The target is the NYN domain-containing protein from Helicobacter bilis.

Target sequence: MAVKRPRVAIVFDSENNAAQTRQRITTSMERVLRHGNVVLKAAFGFASKRLQQTYREYGITNYSRNGRIDTQKNIADMRICKYAKEHYREFDCLVIVSDDNDFTPLLTFLKEKGKRVVVYGTQKVGRMLLCESNEYYELRKVCQ

Starting nanobody (numbered sequentially, not by an antibody scheme): EVQLVESGGGLVQAGGSLRLSCVASGIIVELVAIAWYRQPPGNERDWVATIFGGDTNYADSVKGRFTVSRDNAKNTLYLQMNSLEPEDTATYYCWDFRNEIWGQGTLVTVSS

All structures and effects on binding described here were computed, not measured.

## Trial 1: R98Y

Binder R98, in CDR3, formed a salt bridge with target E30 and was changed to tyrosine. The mutation was predicted to weaken binding. No reliable pose emerged, but losing the positive charge opposite E30 was a plausible cause.

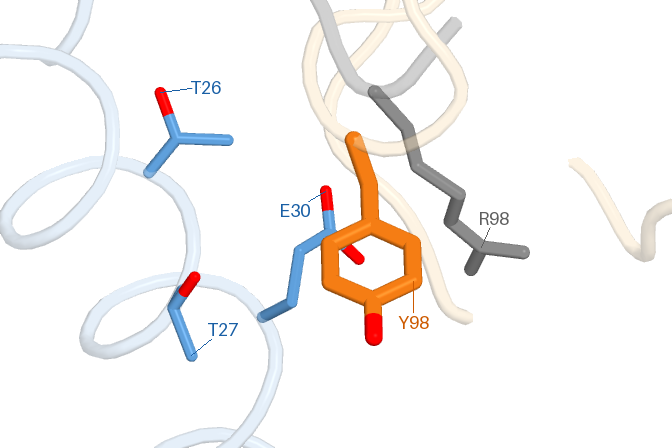
R98Y near target T26, T27 and E30, with the old side chain gray, the new one orange and target residues blue. Dashes in these pictures mark polar contacts in a single prediction; the text follows the consensus of the predictions, so the two can differ.

## Trial 2: F52L and N57F

Both mutations lay in CDR2, where F52 rested on target M29, E30, L33 and Y58, and N57 on the target's loop residue G59. Predicted affinity fell sharply. The complex could not be modelled with confidence, and this trial could not separate the two effects.

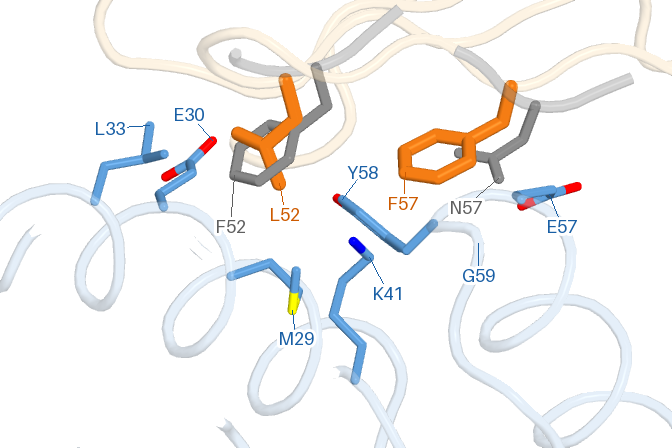
F52L and N57F with target M29, E30, L33, Y58 and G59.

## Trial 3: N57L

Binder N57, lying against target G59, was next changed alone, to leucine. This was expected to be a much weaker binder. Its placement was uncertain, but with hydrophobic replacements in both this trial and the previous one, the position seemed to prefer a polar side chain.

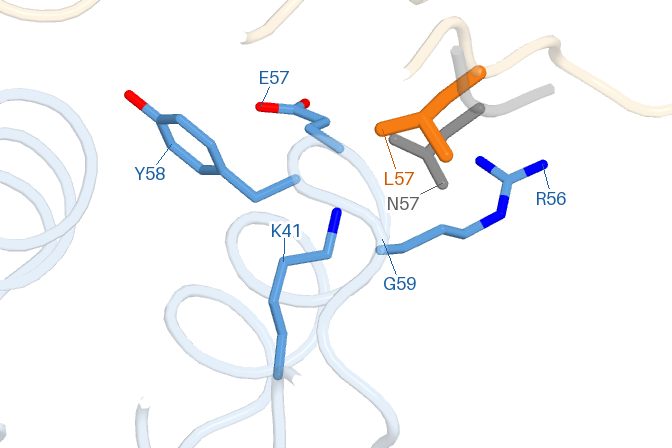
N57L beside target R56, E57, Y58 and G59.

## Trial 4: F97N

In CDR3, F97 lay against target R22, E57 and Y58, and its ring was exchanged for a small amide. The mutation was predicted to strengthen binding greatly and was carried forward.

N97 hydrogen-bonded to target R22 and Y58, and its backbone also bonded to R22. Binder W47 gained contact with target Q53, and binder E100 with R22, while binder N57 replaced T50 in bonding to the backbone of target E57. This polar patch probably suited an amide, which can donate and accept hydrogen bonds, better than a phenyl ring.

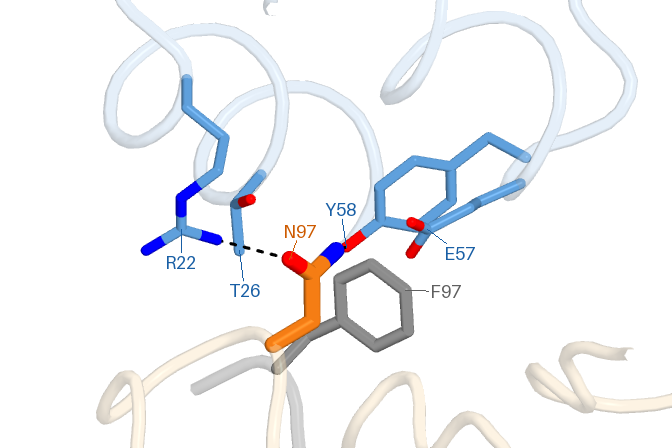
F97N among target R22, T26, E57 and Y58.

## Trial 5: V32I and D55T

V32 in CDR1 only grazed target E30, whereas D55 in CDR2 formed a salt bridge with K41 on a target strand. Mutating both left predicted affinity far below that of the best design so far. I32 remained marginal and T55 made no lasting contact. The lost charge pair was the likelier cause, though neither mutation was tested alone.

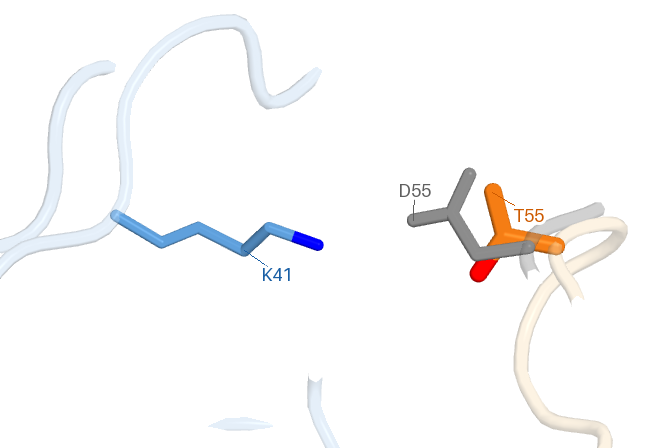
D55T opposite target K41.

## Trial 6: F52Y

This mutation added a hydroxyl to the binder ring seated against target M29, E30, L33 and Y58. It was predicted to impair binding severely. Y52 hydrogen-bonded to the M29 backbone but left E30, and target R22 lost its contacts with binder E100 and the N97 backbone. Accommodating the hydroxyl may have shifted the binder at the expense of CDR3.

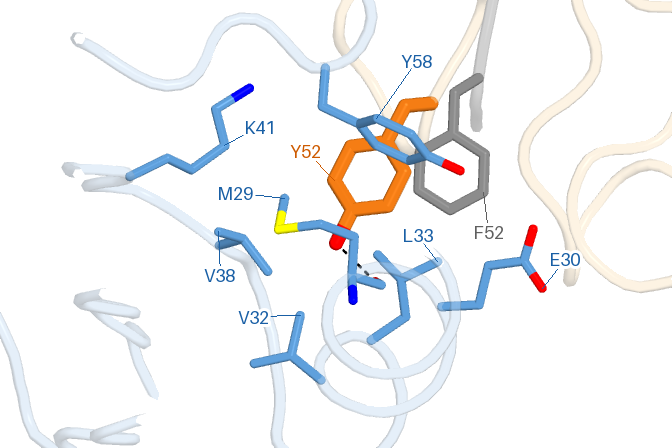
F52Y with target M29, E30, L33 and Y58.

## Trial 7: A59T

Binder A59, in CDR2, had no consistent contact with the target and became threonine. Predicted affinity was essentially unchanged, and the mutation was not kept. T59 brushed target R56, and binder T50 gained a hydrogen bond to target E57. Position 59 was probably too peripheral to matter much.

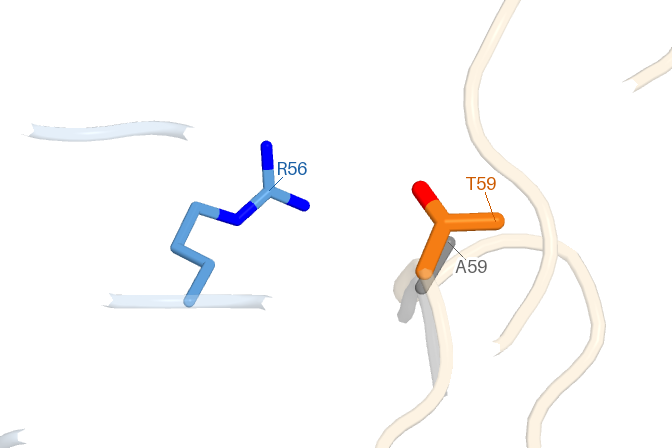
A59T near target R56.

## Trial 8: F52A

Alanine removed the ring that binder F52 laid across target M29, E30, L33 and Y58. Predicted affinity dropped steeply. There was no dependable pose to inspect, but a methyl group probably could not cover this largely hydrophobic surface.

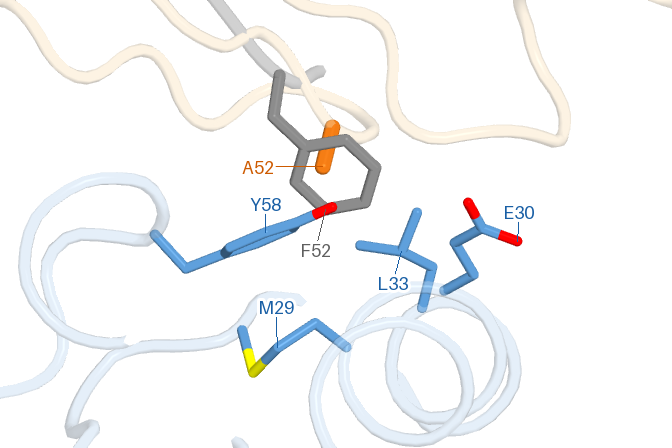
F52A facing target M29, E30, L33 and Y58.

## Trial 9: E100W

E100 in CDR3 formed salt bridges with target R22 and R50 and a hydrogen bond to target Q23. Replacing it with tryptophan was predicted to weaken binding greatly. The binding geometry was unresolved, though a bulky, neutral ring was presumably a poor substitute for an acid beside arginines.

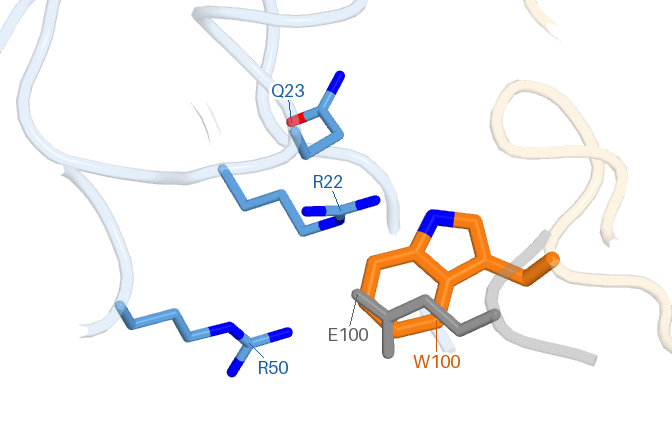
E100W beside target R22, Q23 and R50.

## Trial 10: L31H and A35R

In CDR1, L31 made only glancing contact with target E30, as did A35 with target E57. The double mutant was expected to be a far weaker binder. No trustworthy pose was available to explain why. Arginine may have lacked room where alanine had sat, but the histidine could also have contributed.

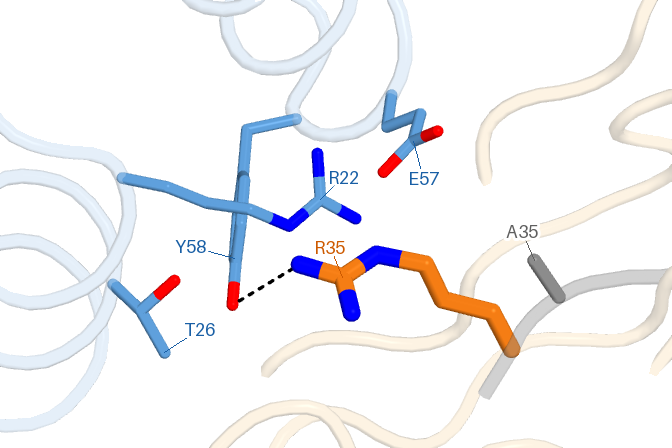
A35R near target R22, T26, E57 and Y58.

## Trial 11: A33V

A33 in CDR1 sat against target Y58 and was enlarged to valine. Predicted affinity was much lower. V33 additionally reached target M29 and E30, with a backbone hydrogen bond to E30, but binder W47, T50 and F52 lost packing against target Q53, E57 and E30, respectively. The branched side chain may have made its new contacts by disturbing the fit of its neighbours.

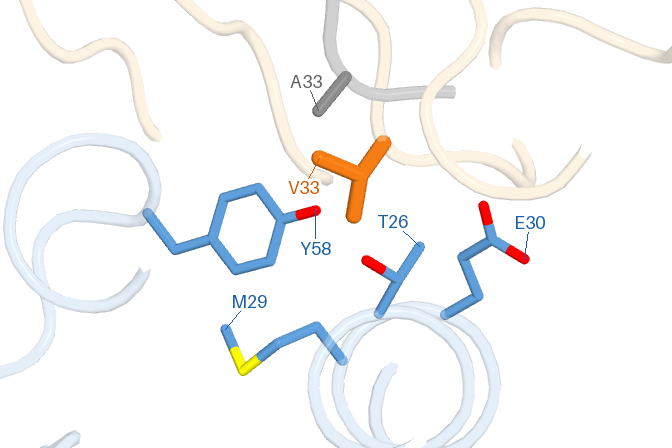
A33V with target T26, M29, E30 and Y58.

## Trial 12: F52L

Leucine was now tried alone in place of binder F52, which contacted target M29, E30, L33 and Y58. Predicted binding stayed about the same, so phenylalanine remained. L52 reached the same residues, suggesting that hydrophobic bulk mattered more than aromaticity. This also pointed to N57F as the problem in trial 2, although that design lacked F97N.

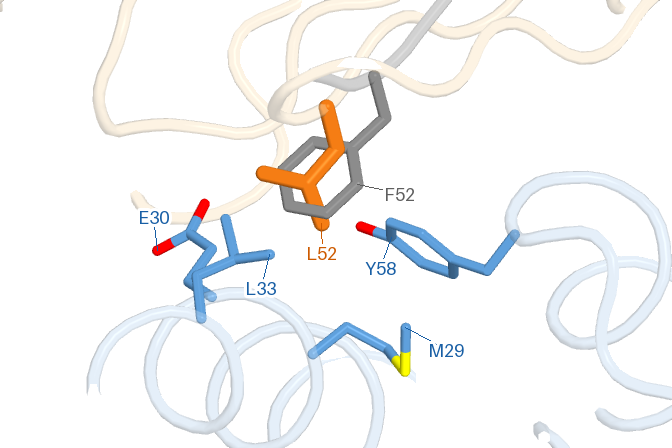
F52L against target M29, E30, L33 and Y58.

## Trial 13: L31D and G53Q

Binder L31 skimmed target E30, and G53 in CDR2 had no stable partner on the target. Together, the mutations were predicted to improve binding, and both joined F97N in the best design so far.

D31 still hardly reached E30, while the binder's new Q53 settled against target L33. Binder T50 and N97 gained hydrogen bonds to target E57, with N97 giving up its bond to Y58. Extra coverage of L33 was a plausible benefit, but neither mutation could be credited alone.

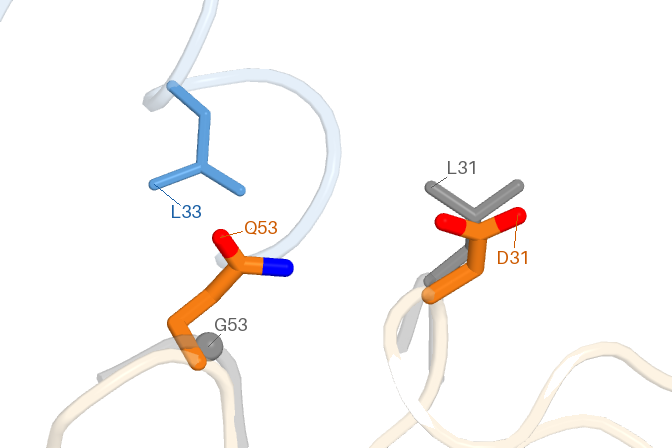
L31D and G53Q, shown with target L33.

## Trial 14: W95N

W95 in CDR3 leaned on target R22 and was reduced to asparagine. Predicted affinity fell. N95 had no persistent target contact, and the hydrogen bonds from binder T50 and N97 to target E57 disappeared, although others formed. A small polar residue probably supported this region less well than a large nonpolar one.

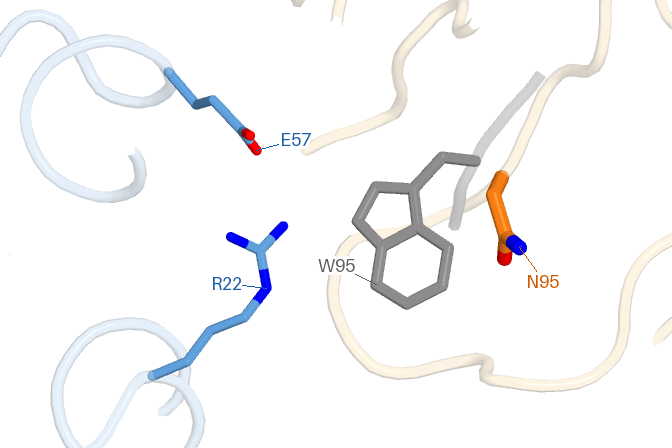
W95N near target R22 and E57.

## Trial 15: W95L

The same binder tryptophan, resting on target R22, was then changed to leucine. This was predicted to leave binding much as it was, and W95 was retained. L95 scarcely reached R22, yet the hydrogen bonds to target E57 survived. Nonpolar bulk therefore seemed more important here than close packing against the arginine.

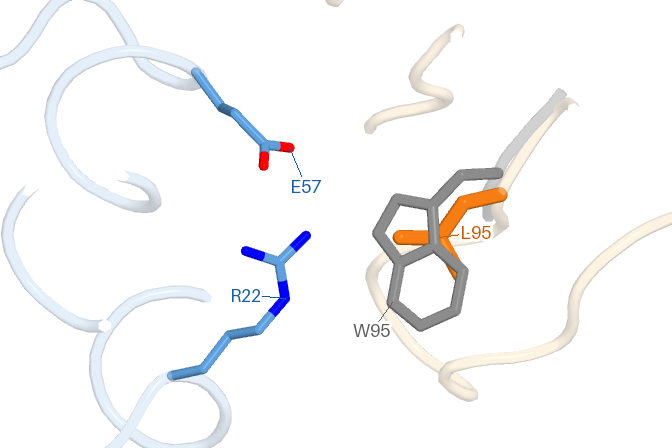
W95L near target R22 and E57.

## Trial 16: Q53Y and N97A

Binder Q53 lay against target L33, and binder N97 hydrogen-bonded to target E57. Changing them to tyrosine and alanine was predicted to impair binding greatly. Y53 still contacted L33, but A97 only grazed target R22, T26 and Y58. Binder T50 and E100 also lost their hydrogen bonds to target E57 and Q23, respectively. Removing the amide at 97 was the likelier cause, though it was not isolated.

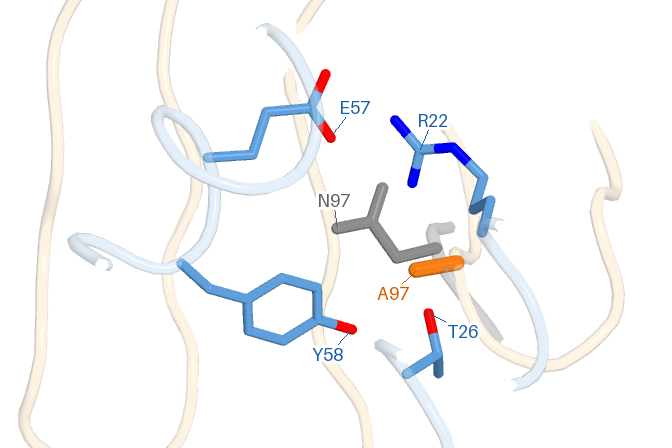
N97A among target R22, T26, E57 and Y58.

## Trial 17: A33T

Threonine replaced binder A33, whose methyl group met target Y58. The result was expected to be a much weaker binder, and it could not be placed reliably on the target. Threonine branches like valine, so the two results together suggested a limit on size, whatever the polarity.

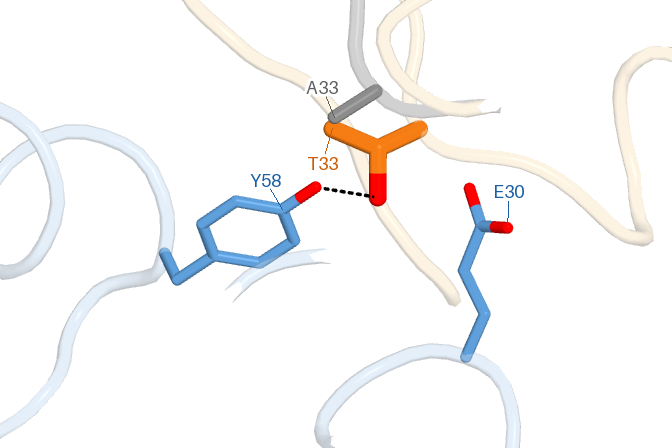
A33T beside target E30 and Y58.

## Trial 18: E100D

Binder E100, paired with target R22 and R50 and hydrogen-bonded to Q23, was shortened by one methylene group. Predicted affinity rose, and the mutation was kept. D100 retained only the salt bridge to R22, while binder N97 traded its hydrogen bond to target E57 for bonds to T26 and Y58. The shorter acid may have let CDR3 settle more favorably while preserving the charge pair.

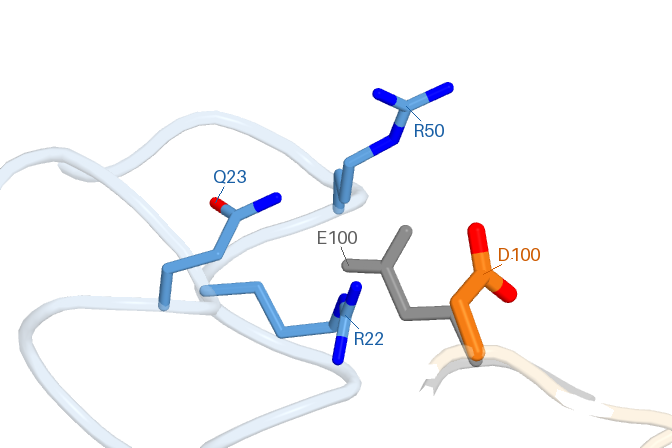
E100D with target R22, Q23 and R50.

## The final design and what the predictions favor

The best design overall carried L31D, G53Q, F97N and E100D. It was expected to be a far stronger binder than the starting nanobody, and its interface was modelled with confidence.

Final sequence: EVQLVESGGGLVQAGGSLRLSCVASGIIVEDVAIAWYRQPPGNERDWVATIFQGDTNYADSVKGRFTVSRDNAKNTLYLQMNSLEPEDTATYYCWDNRNDIWGQGTLVTVSS

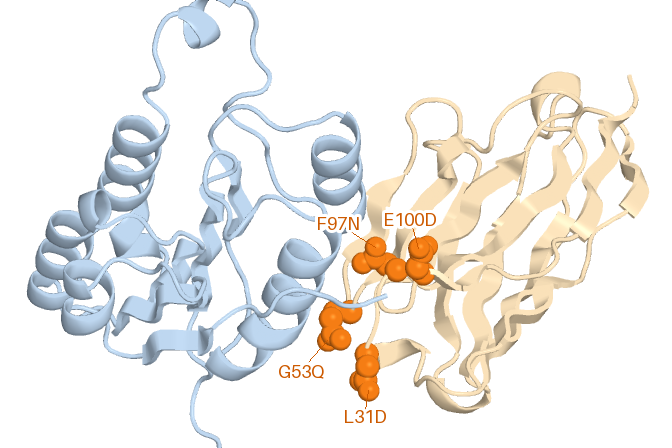
The final complex, with the target pale blue, the binder pale orange and side chains that differ from the start as orange spheres.

Around target R22, T26 and Y58, the predictions favor a small hydrogen-bonding amide at binder position 97 and an acid, preferably aspartate, at 100, supported by tryptophan or leucine at 95. Against the helical surface of target M29, L33 and Y58, they favor phenylalanine or leucine at binder position 52 and alanine at 33. Binder D31 and Q53 are supported only as a pair.

They also favor keeping binder R98 opposite target E30, probably binder D55 opposite target K41, and binder N57 at the backbone of target E57. Binder Y37, W47 and T50 contacted E57 too, but were never varied.

The changes to avoid, by these predictions, are removing the charged partners, enlarging position 33, making 57 hydrophobic, making 95 small and polar, and either truncating the ring at 52 or adding a hydroxyl to it.